Researcher: The target is ribonuclease H from Alphaproteobacteria: MGIKIYTDGSCLGNPGPGGWAAIIILNSVKKELSGGEKNTTNNRMELTAAIKSLEYFKKLKEQKNINETIKVYTDSNYVKDGISSWIYKWEKNNWKTSDKKNVKNIDLWKKLKELTKIYTVEWFWVKGHSNNPMNELADKLAKQATPI

The starting antibody Fv is: VH: EVQLQESGPSLVKPSQTLSLTCSVTGDSITNGFSSWIRKFPGNKLEYMGYIDPDGDTYYHPSLKSRISITRDTSKNQHYLQLSSVTTEDTATYYCANYFTRYWGEGTLVTVSA VL: DIVLTQSPATLSVTPGDSVSLSCRASQSISDKLHWYQQKSHESPRLLIKYAEFSISGIPSRFSGSGSGTDFTLSINSVETEDFGMYFCQQLNEFPLTFGGGTKLEIK

Predicted complex (target, then binder):
């Protein structure tokens, strides 16, 4: 029994209005989550999709213990490389870049890090527009959720 | 229902500052980007800039030295100032919600001696 | 700056005809393109977001397609109320830019 999550985010103008979506496959049942923000960025929507999908399981854990590995598929190198590598350097450097500037999206990175302590999460990169039906659905839902 | 209305002078002399007001009803200007767009004779549109919900601005690089976009959230108004105008600034000026769900009616501003 | 080239500049049609309007970008903008209609003496109205997504309240005869550099607005069975100017806008990067427009007019 596997838990798979497909996430996507998109933004117009960047910054500008944007949307996010997550497709969650749990016990062969599909759950769709999505939302929009009037003032955001591409990277914030990608992070929000991952965060919202893992928060969904936090709610379920209140009802039963979930110990399975969660596989998250994203076309965002920012999210994958950030949570898998960069975040450890950022934490050691008080959330500063090597140029002594504040890391962007610290609020969301801290949220995502806390969620990955609760669950065993594996991160997979998928190429955008690669004919994966779940990635394409997440992309469509994110764009539909973008406020106009 | 959200509505936007531009107001200000229809005629401005060269070298003066063009000042326009956008009055917004039906929604708060803090809920999105407040933008200015102009349409030149010949139907050419130019996105001039915006002020975001946090009060931060973006200006088109070609206008950056002459443009100021500000707002008064208590009046639900935002403002365009364009300094040192020339006849090339003659256009119909529109205010809009960011990414253009709602546009004002537009106001023609002519720059002429 | 990203240049959007719209063609044709003018399109003359009879009500009931179906038409396609072209917008081409000087570099890829993914699918971050909007279509607008501007009728005489009116302000622009958003028709299509993200190249292909409909807007609530816009007639279904308007549809969009394309990605990358080539985009199309289609109007199936033009009605008399559809005559006017049509503009595309890219929203991939600042400065946001518009196409030069296509005038849809009665034949």
């Amino acid at each position: 029994m596997g838990i798979k999550i497909y996430t996507d985010g998109s933004c117009l103008g960047n910054p500008g209005p944007g949307g996010w979506a997550a497709i969650i496959i749990l016990n062969s049942v599909k759950k769709e989550l999505s939302g929009g923000e009037k003032n955001t960025t591409n990277n914030r929507m990608e992070l929000t999709a991952a965060i919202k999908s893992l928060e969904y399981f936090k709610k379920l854990k209140e009802q039963k213990n979930i110990n399975e590995t969660i596989k998250v598929y994203t076309d965002s190198n920012y999210v994958k490389d950030g949570i898998s590598s960069w975040i450890y350097k950022w934490e050691k450097n008080n959330w500063k870049t090597s140029d002594k500037k504040n890391v962007k999206n610290i609020d969301l990175w801290k949220k995502l890090k806390e969620l990955t302590k609760i669950y065993t999460v594996e991160w997979f990169w998928v190429k955008g527009h690669s004919n994966n039906p779940m990635n394409e659905l997440a992309d469509k839902l994110a764009k539909q959720a973008t406020p106009i | 229902e959200v509505q936007l209305q531009e107001s200000g002078p229809s005629l401005v002399k060269p070298s003066q500052t063009l000042s326009l007001t956008c009055s917004v009803t039906g929604d708060s200007i803090t809920n999105g980007f407040s933008s200015w767009i102009r349409k030149f004779p010949g139907n050419k549109l130019e996105y001039m800039g915006y002020i975001d919900p946090d009060g931060d601005t973006y200006y088109h690089p070609s206008l950056k030295s002459r443009i100021s976009i500000t707002r008064d959230t208590s009046k639900n108004q935002h403002y365009l100032q364009l300094s040192s105008v020339t006849t090339e600034d003659t256009a119909t000026y529109y205010c809009a919600n960011y990414f253009t769900r709602y546009w004002g009616e537009g106001t023609l501003v002519t720059v002429s001696a | 700056d990203i240049v959007l080239t719209q063609s044709p500049a003018t399109l003359s049609v009879t009500p009931g005809d179906s038409v396609s309007l072209s917008c081409r970008a000087s570099q890829s903008i993914s699918d971050k393109l909007h279509w607008y209609q501007q009728k005489s003496h009116e302000s622009p109205r958003l028709l299509i977001k993200y190249a292909e997504f409909s807007i609530s309240g816009i007639p279904s005869r308007f549809s969009g397609s394309g990605s990358g550099t080539d985009f199309t607005l289609s109007i199936n069975s033009v009605e008399t109320e559809d005559f006017g100017m049509y503009f595309c806008q890219q929203l991939n990067e600042f400065p946001l830019t518009f196409g030069g427009g296509t005038k849809l007019e009665i034949k």

Modeller: All structures here are predicted, and the binding outcomes are computed from them rather than measured.

Researcher: With each chain numbered sequentially, the first step puts tyrosine in place of light-chain Phe94, in CDR-L3. What happens?

Modeller: The predicted gain is large, and this becomes the baseline. Phenylalanine rests against Gly13 in a target loop. Tyrosine keeps that contact, and its hydroxyl adds a hydrogen bond to the backbone of target Pro15, which probably helps anchor the ring. Elsewhere, heavy-chain Asp52 gains packing and a hydrogen bond with target Asn39.

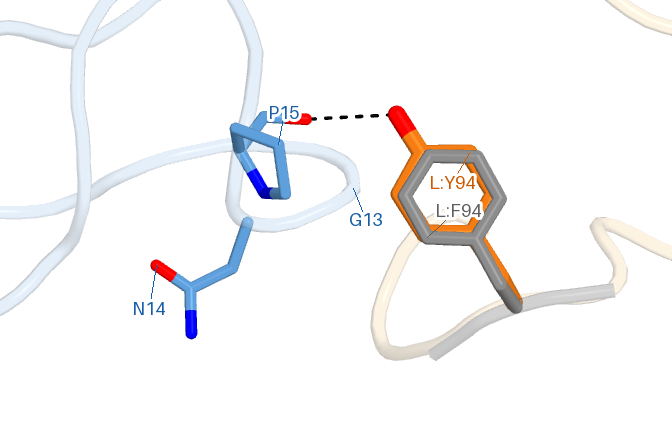
Tyrosine in place of light-chain Phe94, with the old side chain gray, the new one orange, and target Gly13, Asn14 and Pro15 blue. The close-ups each come from a single predicted structure, whose polar contacts are dashed; some don't hold up in repeat predictions, and the text doesn't count them.

Researcher: What about asparagine in place of heavy-chain Tyr98, in CDR-H3, together with alanine in place of light-chain Leu91, in CDR-L3?

Modeller: The pair is predicted to strengthen binding, and both mutations are carried forward. Alanine, like leucine, sits against target Leu12 and makes a backbone-to-backbone hydrogen bond with target Gly13, so the longer side chain seems dispensable. Heavy-chain Tyr98 only grazes target Pro147 and Ile148, and asparagine grazes those and Lys38.

Around them, light-chain Lys49 gains hydrogen bonds to the target backbone at Gln144 and Thr146, and heavy-chain Phe99 trades target Gly13 for Ile148. Heavy-chain Phe33 and Asp52 lose their packing with target Pro17 and Asn39, respectively. Neither mutation can be credited alone.

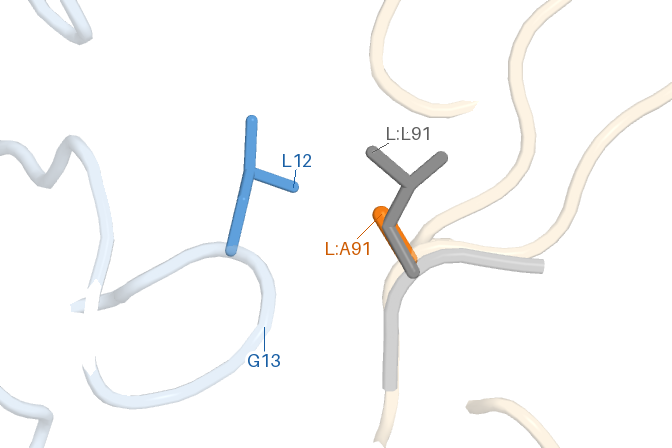
Alanine in place of light-chain Leu91, with target Leu12 and Gly13.

Researcher: And tryptophan in place of heavy-chain Asn31, in CDR-H1?

Modeller: The predicted effect is neutral, so the baseline stands. Asparagine only brushes target Lys38, and the much larger tryptophan does no more.

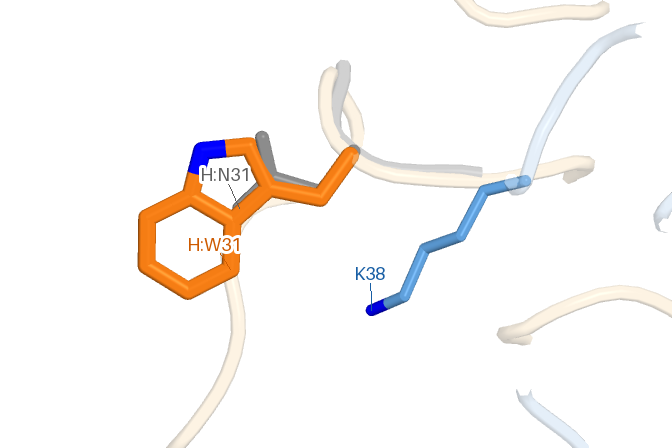
Tryptophan in place of heavy-chain Asn31, with target Lys38.

Researcher: The next step puts serine in place of light-chain Phe53 and phenylalanine in place of light-chain Ile55, both in CDR-L2. How does it fare?

Modeller: The modelled interaction gets weaker, and neither mutation is kept. Light-chain Phe53 lies across Lys140, Lys143 and Gln144 on a target helix, where long side chains offer a ring some hydrocarbon surface. Serine makes no lasting contact, and light-chain Lys49 loses its hydrogen bond to the backbone of target Gln144.

The new phenylalanine does settle against target Ile148, which isoleucine hardly reaches, and heavy-chain Thr30 and Pro53 pick up contacts with target Lys38. Losing the ring on the helix plausibly outweighs these additions, though the two mutations are not separated.

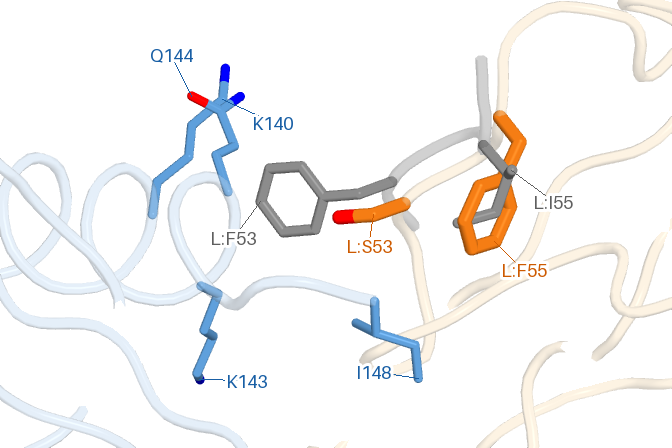
Serine in place of light-chain Phe53 and phenylalanine in place of light-chain Ile55, with target Lys140, Lys143, Gln144 and Ile148.

Researcher: What does aspartate in place of light-chain Tyr50, also in CDR-L2, do?

Modeller: It brings a large predicted loss, so tyrosine stays. Tyrosine hydrogen-bonds to target Ser10 and Thr146 and nestles against both, as well as Leu12 and Lys143. The aspartate variant cannot be placed reliably on the target, so its contacts are unknown. A short, charged side chain is presumably a poor fit for the partly nonpolar space that the ring fills.

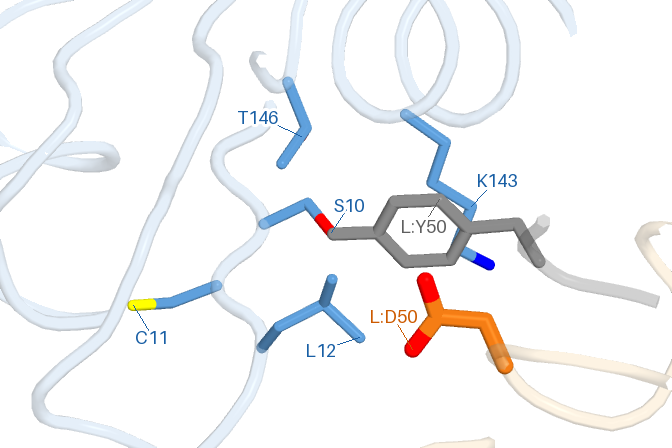
Aspartate in place of light-chain Tyr50, with target Ser10, Cys11, Leu12, Lys143 and Thr146.

Researcher: How about asparagine in place of heavy-chain Asp52, in CDR-H2?

Modeller: That is expected to help, and it joins the baseline. In this background both aspartate and asparagine merely skim target Asn39, so the local contacts don't explain the result. The difference appears at heavy-chain Asn98, which now leans on target Lys38 and hydrogen-bonds to the backbone of target Pro147. Removing the charge may let the heavy-chain loops settle differently.

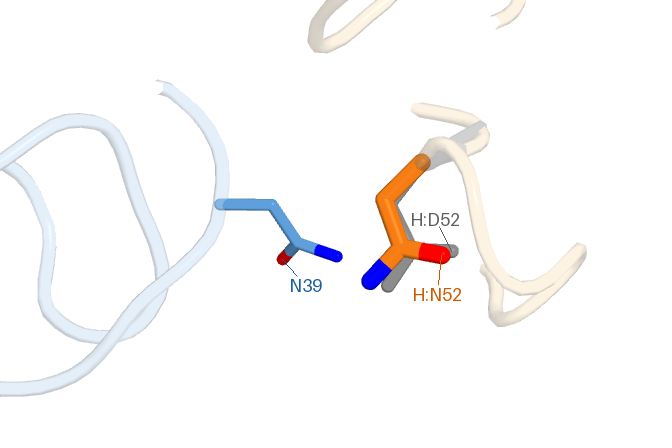
Asparagine in place of heavy-chain Asp52, with target Asn39.

Researcher: Back in CDR-L2, what comes of leucine in place of light-chain Ile55?

Modeller: Predicted binding is about the same, and isoleucine stays. The two are alike in size and chemistry, and each has only a glancing contact with target Ile148.

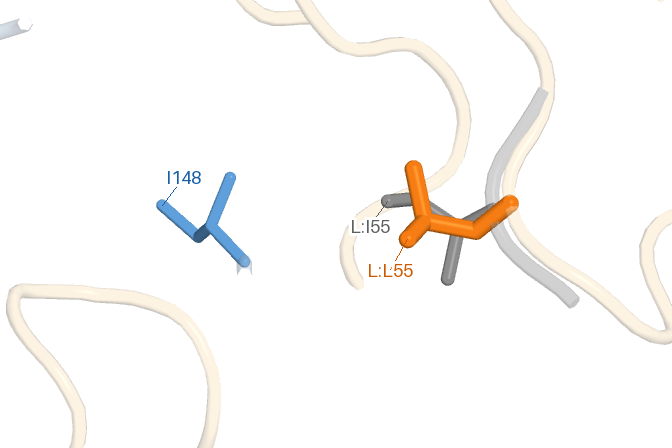
Leucine in place of light-chain Ile55, with target Ile148.

Researcher: And proline in place of light-chain Asp31, in CDR-L1?

Modeller: There is no clear predicted gain or loss, so the baseline is unchanged. Aspartate lies against target Lys143 and forms a salt bridge with it, but also sits near the negative charge of target Asp139. Proline is uncharged and scarcely meets that lysine. The lost attraction and the relieved repulsion may roughly cancel.

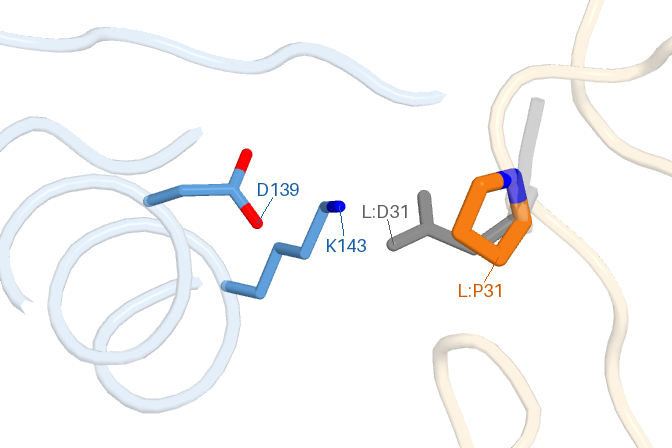
Proline in place of light-chain Asp31, with target Asp139 and Lys143.

Researcher: What happens with methionine in place of light-chain Ile55?

Modeller: The modelled interaction holds level, and the mutation is set aside. Methionine is longer and more flexible, yet like isoleucine it only brushes target Ile148.

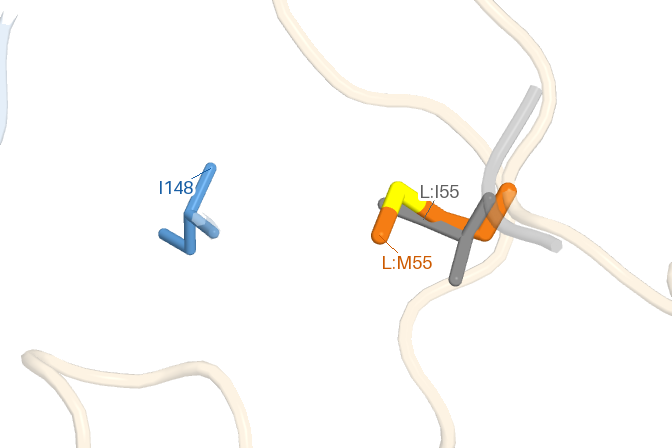
Methionine in place of light-chain Ile55, with target Ile148.

Researcher: In CDR-L3, what about proline in place of light-chain Ala91?

Modeller: It is expected neither to help nor to hurt, so alanine remains. Proline preserves the contact with target Leu12 and the backbone hydrogen bond with target Gly13. Light-chain Lys32 loses its packing with target Leu12, as does light-chain Tyr94 with target Pro15, at no evident net cost.

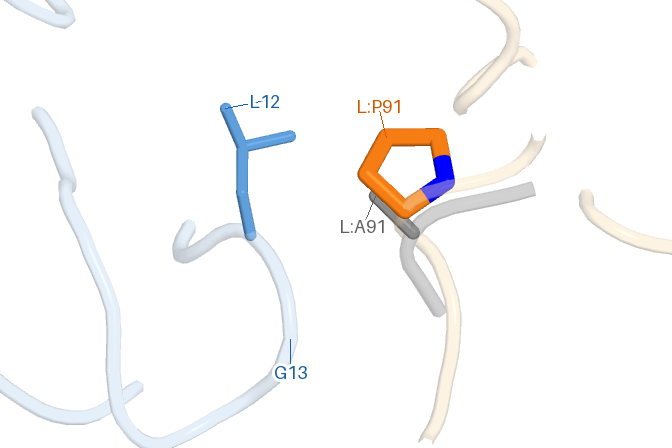
Proline in place of light-chain Ala91, with target Leu12 and Gly13.

Researcher: This step combines phenylalanine in place of light-chain Tyr50 with phenylalanine in place of light-chain Tyr94. What is the result?

Modeller: The predicted effect is strongly negative, and both tyrosines stay. Each mutation removes a hydroxyl. Light-chain Phe50 still lies against target Leu12, Lys143 and Thr146, but loses the hydrogen bonds to target Ser10 and Thr146 and the packing with that serine. Light-chain Phe94 loses both the packing and the hydrogen bond with target Pro15, and hardly reaches target Gly13.

Heavy-chain Tyr58 gains contact with target Pro15, while heavy-chain Asn98 loses its hold on target Lys38 and Pro147. The first step suggests that the hydroxyl at light-chain position 94 accounts for some of the loss, but the share from position 50 is unresolved.

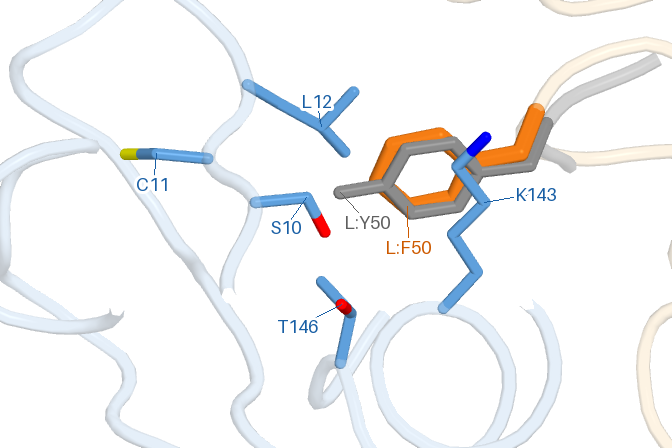
Phenylalanine in place of light-chain Tyr50, with target Ser10, Cys11, Leu12, Lys143 and Thr146.

Researcher: And lysine in place of light-chain Tyr50?

Modeller: Lysine is predicted to weaken binding and is not adopted. It keeps hydrogen bonds to target Ser10 and Thr146 and still rests against target Leu12 and Lys143, but no longer fits snugly against the serine or threonine. Its reach may explain why it fares less badly than aspartate, while a flexible, charged chain seems unable to replace the broad ring.

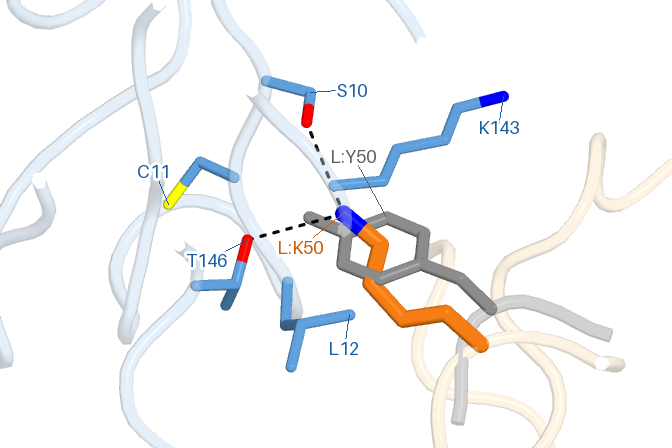
Lysine in place of light-chain Tyr50, with target Ser10, Cys11, Leu12, Lys143 and Thr146.

Researcher: What about aspartate in place of light-chain Phe53, along with threonine in place of light-chain Ala91?

Modeller: Together they are expected to hurt, so the baseline holds. Despite the nearby positive charges, aspartate only skims target Lys143 and Gln144, whereas the ring covers those and Lys140. Threonine retains alanine's contacts with target Leu12 and Gly13. Light-chain Lys32, Tyr50 and Tyr94 also lose packing with target Leu12, Ser10 and Pro15, respectively. The missing ring is again a plausible cause, but threonine may contribute.

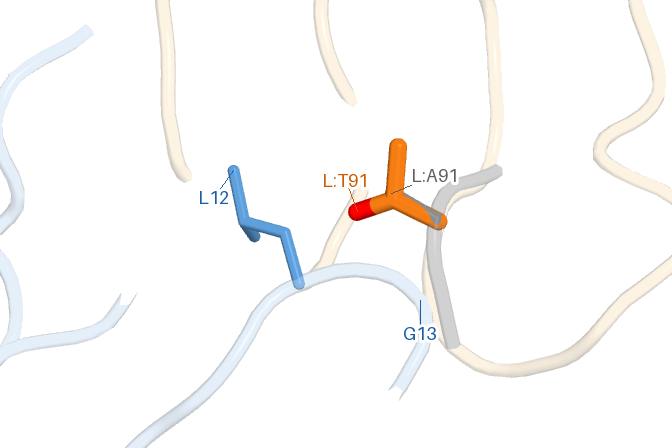
Threonine in place of light-chain Ala91, with target Leu12 and Gly13.

Researcher: How does arginine in place of heavy-chain Asp54, in CDR-H2, turn out?

Modeller: Modelled binding is essentially unchanged, and aspartate stays. It hydrogen-bonds to target Asn39, which arginine only grazes. The contacts don't show why that loss is tolerated, though a polar contact may add little if water can replace it.

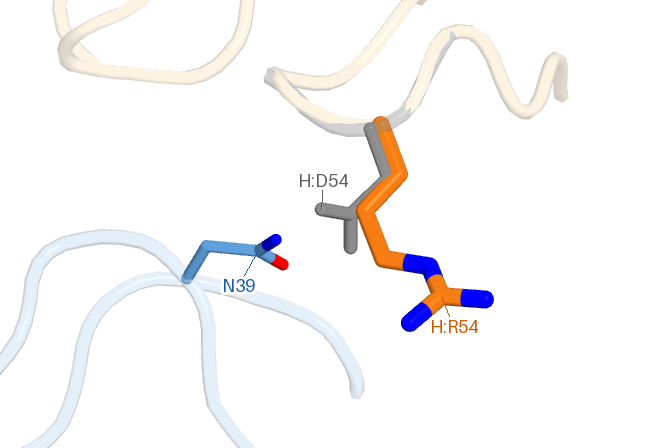
Arginine in place of heavy-chain Asp54, with target Asn39.

Researcher: Which design is best overall?

Modeller: It has asparagine in place of both heavy-chain Asp52 and Tyr98, alanine in place of light-chain Leu91, and tyrosine in place of light-chain Phe94. Its predicted gain over the start is large, and its interface is modelled with confidence.

Its sequence is: VH: EVQLQESGPSLVKPSQTLSLTCSVTGDSITNGFSSWIRKFPGNKLEYMGYINPDGDTYYHPSLKSRISITRDTSKNQHYLQLSSVTTEDTATYYCANNFTRYWGEGTLVTVSA VL: DIVLTQSPATLSVTPGDSVSLSCRASQSISDKLHWYQQKSHESPRLLIKYAEFSISGIPSRFSGSGSGTDFTLSINSVETEDFGMYFCQQANEYPLTFGGGTKLEIK

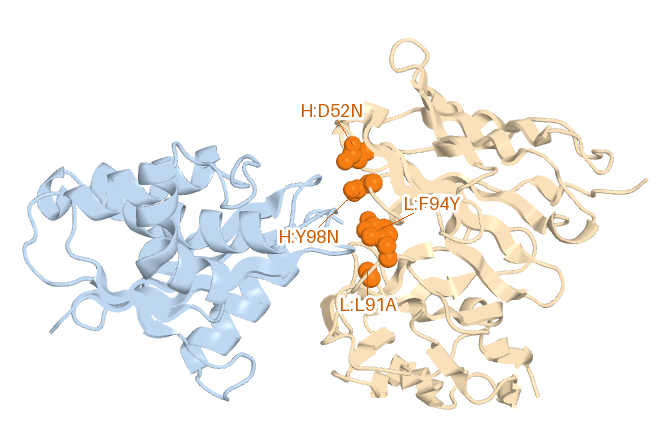
The whole final complex, with the target pale blue, the binder pale orange, and side chains that differ from the start as orange spheres.

Researcher: So what does this target want from a binder?

Modeller: The predictions favor rings that both pack and hydrogen-bond along the target stretch from Ser10 to Pro15. That means tyrosine at light-chain position 94, reaching the backbone of target Pro15, and tyrosine at light-chain position 50, bridging target Ser10 and Thr146 beside Leu12. They also favor phenylalanine at light-chain position 53 against the target helix, although that evidence comes from paired mutations. Light-chain position 91 hydrogen-bonds through its backbone, and compact alanine or proline suffices.

In the heavy chain, they favor neutral asparagine over aspartate at position 52, alongside an asparagine at position 98 that reaches the backbone of target Pro147. Heavy-chain Phe33 and Phe99 cover the target loop from Leu12 to Pro17, and light-chain Lys32 and Lys49 hydrogen-bond to the target backbone, but no step tests alternatives there.

The mutations tried singly at heavy-chain positions 31 and 54 and light-chain positions 31 and 55 make little predicted difference. The changes the predictions argue against are in the light chain: aspartate or lysine at position 50, removing the hydroxyl at position 94, and probably a small polar residue at position 53.